# An antibody Fv against an ArsR-type helix-turn-helix domain

A tryptophan on a strand, next to a lysine, is the landmark of this site on an HTH arsR-type domain-containing protein. The rest of the site is mostly short helices and their connecting loops. Every structure and outcome here comes from computation, and no affinity has been measured.

Target sequence: MNYESYAVKLKTITDPKRMKIIDLLSCGEMCACDILVHFDFTQPTLSHHMKILENAGFVEVMKKGKWHHYSLNQDELKVFMTEFNQLFFNSDNCICQKNNV

Starting Fv: VH: QVQLQESGGGLVNLGGSMTLSCVASGFTDDNRLMSWVRQTPEKTLELVAAINGHRDATYYPDTLKGRVTISRDNAKKTLYLQMSSLNFEDTALYYCARHEDGGMVLEYWGQGTTVTVSS VL: DIELTQSPPSLPVSLGDQVSISCRSSQSLDDDEGNSYLHWYLQKPGQSPKLVIYKADDRDSGVPDRFSGSGSGTDFTLKISRVAAEDLGLYFCSQSYTVQITFGSGTKLEIK

Computed backbone of the complex, before any changes:
Amino acid sequence: MNYESYAVKLKTITDPKRMKIIDLLSCGEMCACDILVHFDFTQPTLSHHMKILENAGFVEVMKKGKWHHYSLNQDELKVFMTEFNQLFFNSDNCICQKNNV
Amino acid sequence: QVQLQESGGGLVNLGGSMTLSCVASGFTDDNRLMSWVRQTPEKTLELVAAINGHRDATYYPDTLKGRVTISRDNAKKTLYLQMSSLNFEDTALYYCARHEDGGMVLEYWGQGTTVTVSS
Amino acid sequence: DIELTQSPPSLPVSLGDQVSISCRSSQSLDDDEGNSYLHWYLQKPGQSPKLVIYKADDRDSGVPDRFSGSGSGTDFTLKISRVAAEDLGLYFCSQSYTVQITFGSGTKLEIK
């Protein structure tokens, strides 16, 4: 585990607005209009949050028609959750066992 | 082909209430944001309400909050607007509109249904 | 609220003229990626509004190339290079920068 890069991912989701965006996208793919109705955001404010989420690996962006659509990056989420589990629970990949096995 | 068809307009007394309906047909996807937009006798266009496809979020302008309710029935492909405490400023042609893309552009409009508030 | 100021309110023309319609926003409608959330609609007599230009300069499907949009920030222009009879009607600019969509007051394009 790279602790610095993982900490950046964790910080990304500590923002309550980005947490809500992730929760909304767990329901399925959405366009900006579907998300904007939930917030007092401007289009650039939403794009800013989505760029942060994309750069951290939580969200995929794809152009459908004239506009962007957003979905959760399921493969990256699985990696993220696996590393989160390894941080808290004794496993074959824990820092002490990696060095001894 | 794709259509939006409004109904439920007509003459209504000052202080009264009414419900407008809009039936959507020919669209392959029911999960888009939909809106009611009205055109006053002066031809001014105003957003009245919006609702997302999941029906978990609505928007109302501050001047209309508490007097209007937007809802939708995705199984019936029908959008509703409930209005109460009607005043003369509510006299308008009411359009149902649909957003096909995430830019909140109104790509499809119905023909409108007229609401006239009288004393 | 984002206010849109449209000018002129009326624009008398002869067929074949080149015309321009102006829309000014009370605040910038741009994002960091070069998109402007300003759109143009045409309402022909007896019809509902129809999208003509989206994102300031992109023509909607089926819109003739005599229509062009330009501008960014707060100042936007719709140009029609050779006005045809089917172009007559009421033009609105509209912004979708926020969920609170607003419209300009309209420009009536009509025969002299």

Numbering is sequential along each chain. Antibody residues are marked VH or VL, and unmarked residues belong to the target. Each variant is built on and compared with the incumbent, the leading design at that moment.

## VH loops at Val37 and His38

Variant VH L33D/D56L/G102K has far lower predicted affinity than the starting design. Originally, VH Leu33 rests against Cys33 and Val37, VH Asp56 hydrogen-bonds to His38, and VH Gly102 makes a backbone hydrogen bond with Cys33. The variant cannot be placed reliably on the target. Putting a charge against a hydrophobic patch is one plausible cause.

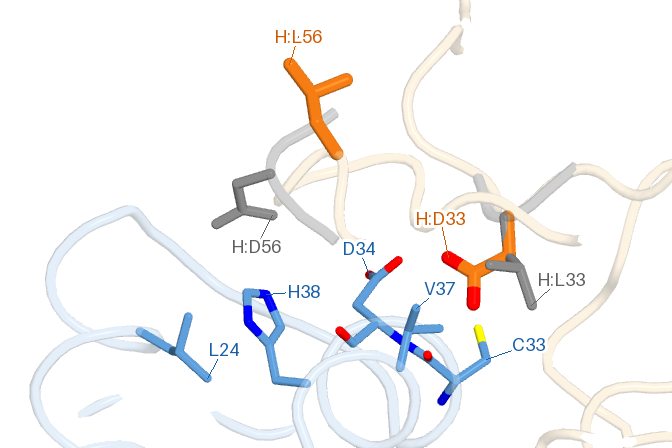
VH D56L and L33D laid onto the earlier pose near Cys33, Val37 and His38, with old side chains gray, new ones orange and target residues blue. In every panel, a dashed line is a polar contact in that particular model; the text follows the consensus of the predictions, so the two can differ.

For VH D56N with VL D30S, the computed verdict is an improved binder. VH Asn56 gives up the His38 contacts, and VL Ser30 loses a faint touch on Pro44. Nearby, however, VH Asn52 gains a hydrogen bond to the Asp34 backbone, and the VH His54 backbone bonds to His38. Removing negative charge may help CDR-H2 settle beside an acidic residue. This variant becomes the incumbent.

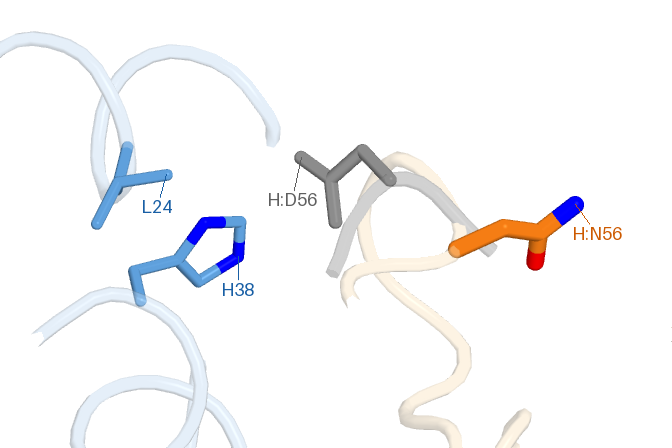
VH D56N with Leu24 and His38.

## Around Lys66, Trp67 and Gln43

In silico, VH G103N with VL E33G/V99I should lower affinity. VH Asn103 adds contact with Trp67 and a backbone hydrogen bond to Gln43, VL Ile99 still meets Val37, and VL Gly33 makes no lasting contact. Elsewhere, VH Arg55 loses a salt bridge to Asp23, VH His54 its bond to His38, and VH Val105 its contact with Trp67. These losses may outweigh the local gains.

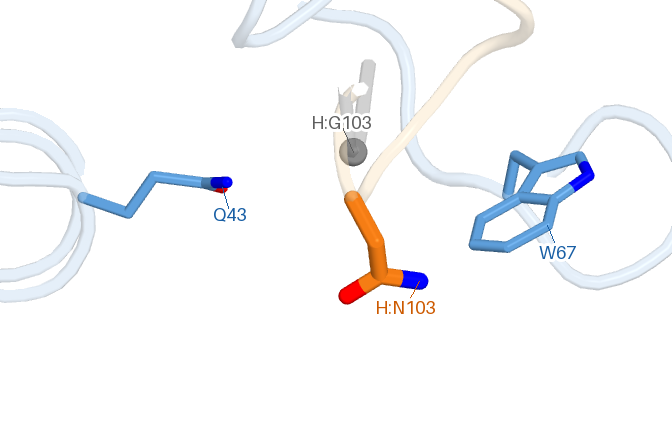
VH G103N with Gln43 and Trp67.

The VH N31K/E100M variant's affinity probably rises far above the incumbent's. VH Glu100 forms a salt bridge with Lys66, whereas VH Met100 lies against Trp67, a flexible nonpolar chain suiting the broad indole ring. Lys66 also trades VL Asp60 for VL Asp58, so it keeps an acidic partner. VH Lys31 has no persistent contact, though a charge effect cannot be excluded. Both mutations carry forward.

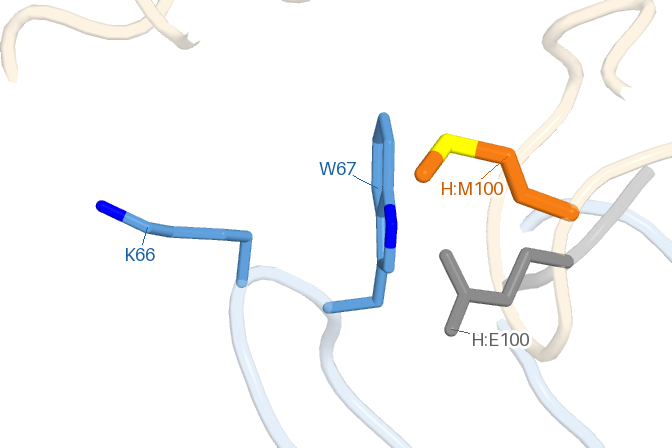
VH E100M with Lys66 and Trp67.

Under VH T58A/M100R, predicted binding is much worse. VH residue 58 only grazes Val37 either way, but VH Arg100 loses most of the methionine's contact with Trp67, and VH Asn52 loses its packing against Asp34 and Val37. A positive charge may be unwelcome near Lys66.

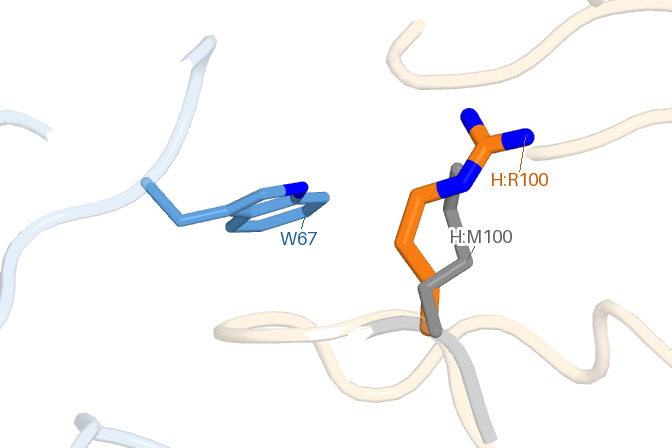
VH M100R with Trp67.

Variant VH G103I with VL S96G/V99A increases modelled affinity. VH Ile103 supplies a hydrophobic side chain against Trp67, which glycine only brushes. The smaller VL Ala99 reaches Leu36 as well as Val37, suggesting a closer fit, although VL Gly96 loses the backbone hydrogen bond to Gln43. CDR-H2 also rearranges, giving up hydrogen bonds to His38 while VH His54 gains one to the Cys27 backbone. The three mutations share the credit and enter the incumbent together.

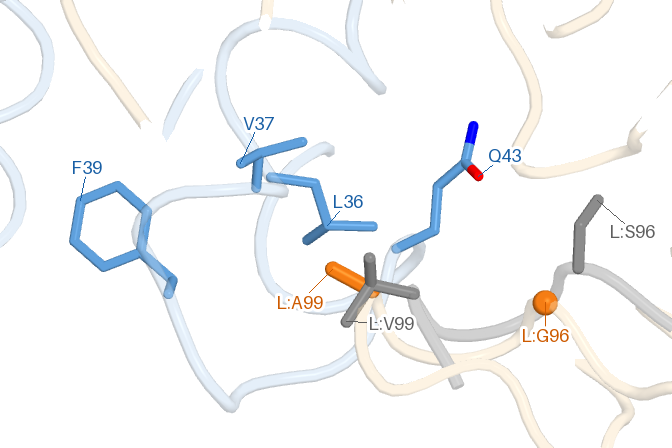
VL V99A and S96G with Leu36, Val37, Phe39 and Gln43.

## CDR-H2 and CDR-H3, from Leu24 to His69

For VH N56S/G102V, the predicted verdict is a severely impaired binder. In the incumbent, VH Asn56 now hydrogen-bonds to the Leu24 backbone and lies against Leu24 and Cys27, while the VH Gly102 backbone bonds to Gln43. No dependable pose emerges for the variant. Serine may be too short, and valine may restrict a turn that glycine allows.

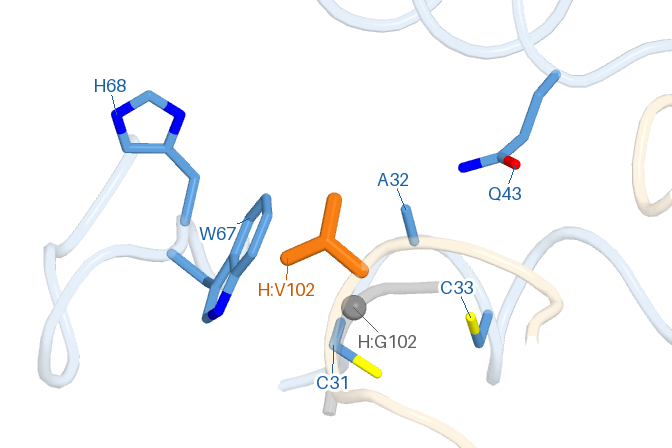
VH G102V with Cys31, Cys33, Gln43 and Trp67.

In silico, VH N52L/D101E should lower affinity sharply. VH Asn52 hydrogen-bonds to the Asp34 backbone, and VH Asp101 both contacts and hydrogen-bonds to Trp67 and His69. The variant's placement is too uncertain to trace contacts. Leucine lacks the amide, however, and glutamate's extra carbon could misplace the carboxylate.

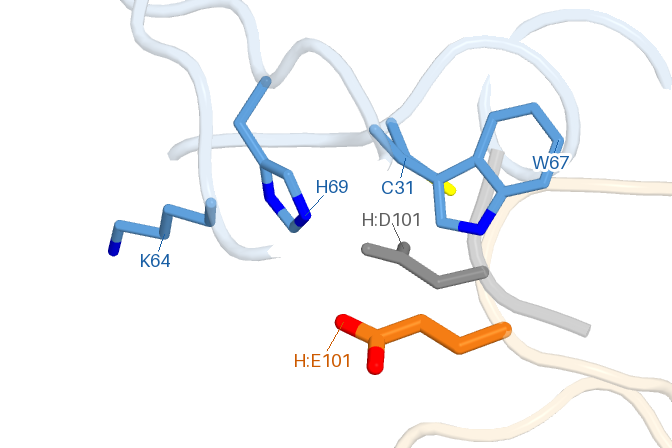
VH D101E with Lys64, Trp67 and His69.

The VH L33F/A50W/N56W variant's affinity probably sinks far below the incumbent's. Aromatic rings replace the leucine at Cys33 and Val37, an alanine skimming Val37, and the asparagine at Leu24. No convincing complex results, perhaps because there is too little room for so much bulk.

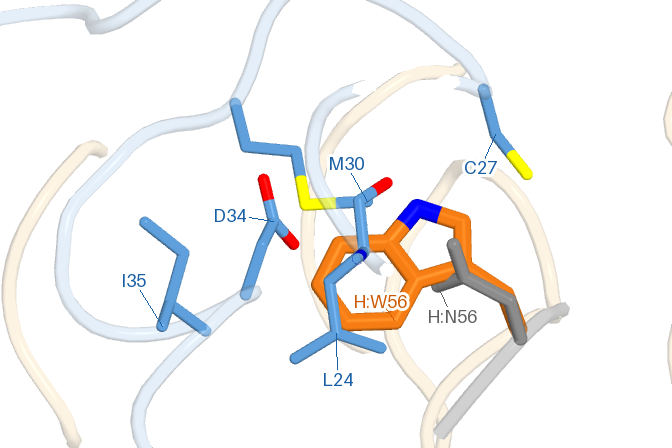
VH N56W laid onto the earlier pose beside Leu24, Cys27 and Met30.

Under VH L33Y/N52V/M100L, expected binding is much worse. Tyrosine enlarges the residue at Cys33 and Val37, and valine cannot supply a side-chain hydrogen bond to Asp34. VH Met100 only skims Cys33 and Trp67 in this incumbent, so the other two mutations look likelier causes, but the pose is too uncertain to tell.

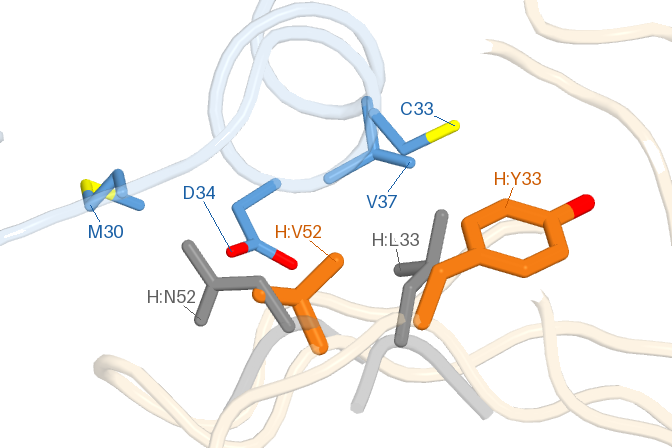
VH L33Y and N52V with Met30, Cys33, Asp34 and Val37.

Variant VH N56T/I103T with VL A99V greatly decreases predicted affinity. It removes the amide at Leu24, makes the partner of Trp67 smaller and more polar, and restores bulk beside Leu36 and Val37. Without a trustworthy pose, any of these could be responsible.

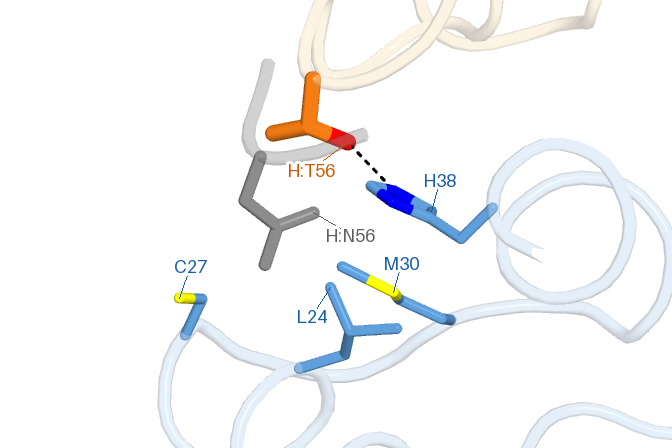
VH N56T with Leu24, Cys27, Met30 and His38.

## CDR-L3 along Phe39 to Pro44

For VL Y97F/Q100P, the computed verdict is a strongly impaired binder. VL Phe97 keeps the tyrosine's contacts with Thr42 and Pro44 and its backbone bond with Gln43. VL Pro100 loses the glutamine's hydrogen bond to the Phe39 backbone and its contact with Asp40, making proline the likelier cause.

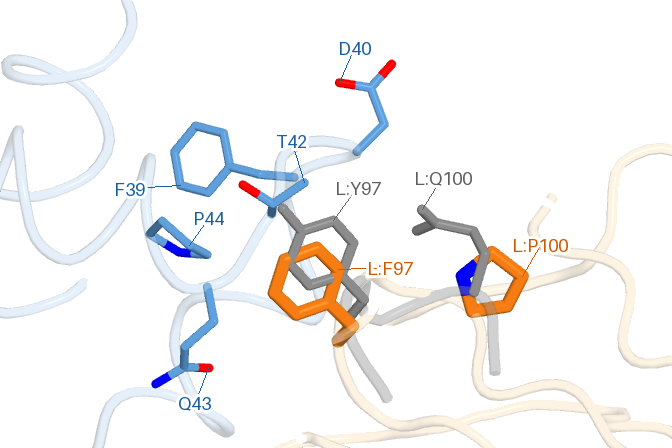
VL Y97F and Q100P with Phe39, Asp40, Thr42, Gln43 and Pro44.

## CDR-H2 at the Cys27 loop

In silico, VH H54F/N56W/T58N should lower affinity. VH Phe54 still covers Cys27, Gly28 and Met30 but loses histidine's hydrogen bonds to the Cys27 and Glu29 backbone. VH Trp56 touches Leu24 and His38 without the asparagine's hydrogen bond, and VL Gln100 lets go of Phe39 and Asp40. A new bond from VH Asn58 to the Val37 backbone apparently does not compensate.

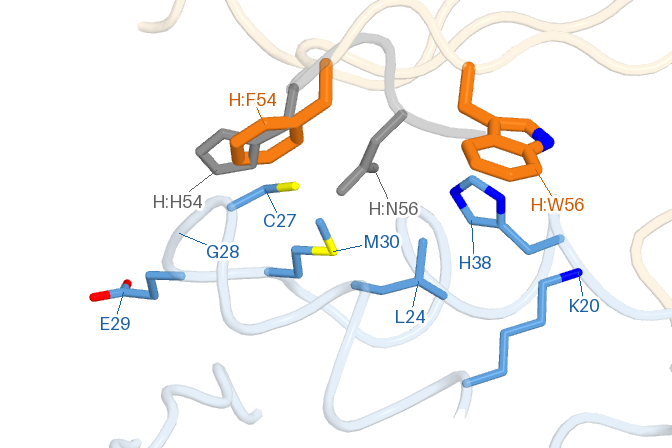
VH H54F and N56W with Leu24, Cys27, Glu29, Met30 and His38.

## CDR-L1 at Gln43 and Pro44

With VH N56A and VL Y37W, affinity probably sinks far below the incumbent's. VL Trp37 meets Gln43 and Pro44 as the tyrosine does, but VH Ala56 loses Leu24 and Cys27 and only grazes His38. VH Ala57 also leaves Val37 and His38, which suggests that CDR-H2 has lost an anchor.

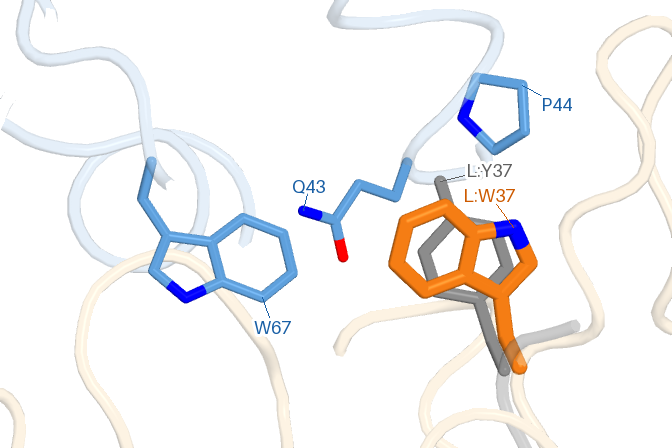
VL Y37W with Gln43, Pro44 and Trp67.

Under VH G102I with VL Y37R, predicted binding is much worse. VH Ile102 gains contact with Cys31 and Trp67 but loses the backbone bond to Gln43, and neighboring VH Asp101 loses its backbone bond to Trp67. VL Arg37 keeps Gln43 but not Pro44. New hydrogen bonds from VL Asp32 to Gln43 and Ser47 seem insufficient to offset this.

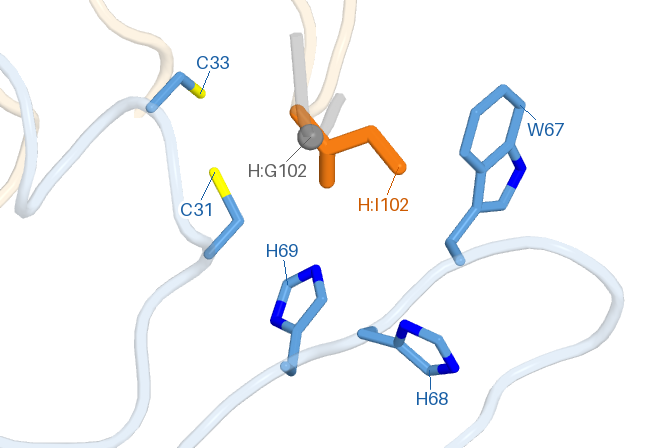
VH G102I with Cys31, Cys33, Trp67 and His69.

## The whole interface

The best design carries VH N31K/D56N/E100M/G103I and VL D30S/S96G/V99A. Its interface is modelled with confidence, and its predicted binding is far better than the starting design's.

Final Fv: VH: QVQLQESGGGLVNLGGSMTLSCVASGFTDDKRLMSWVRQTPEKTLELVAAINGHRNATYYPDTLKGRVTISRDNAKKTLYLQMSSLNFEDTALYYCARHMDGIMVLEYWGQGTTVTVSS VL: DIELTQSPPSLPVSLGDQVSISCRSSQSLSDDEGNSYLHWYLQKPGQSPKLVIYKADDRDSGVPDRFSGSGSGTDFTLKISRVAAEDLGLYFCSQGYTAQITFGSGTKLEIK

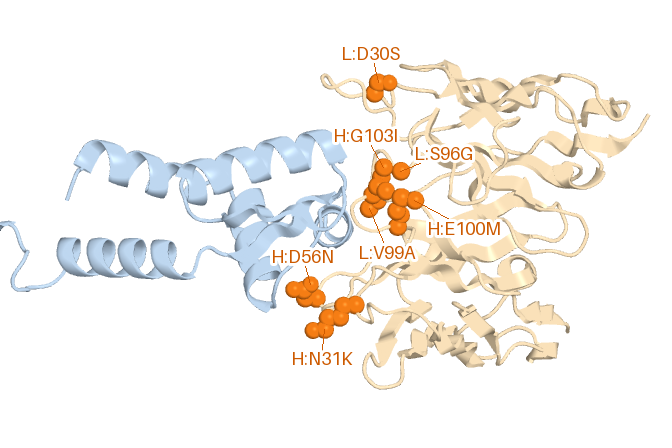
The final complex, with the target pale blue, the binder pale orange and side chains that differ from the start as orange spheres.

Because every variant combines mutations, the preferences at single positions are inferences. The predictions favor moderately sized hydrophobic side chains: VH Ile103 at Trp67 with Met100 of VH nearby, VH Leu33 and VH Met104 over the Cys33 helix, and a small VL Ala99 at Leu36 and Val37. Aromatic VL Tyr37 and VL Tyr97 suit Gln43 and Pro44.

They also favor precisely placed polar groups. VH Asn52, VH His54, VH Asn56 and VL Gln100 hydrogen-bond to the target's backbone, and VH Asp101 reaches His69. The changes to avoid are removing these groups, adding a side chain at VH Gly102, putting a charge or an aromatic ring at VH 33, and placing arginine at VH 100.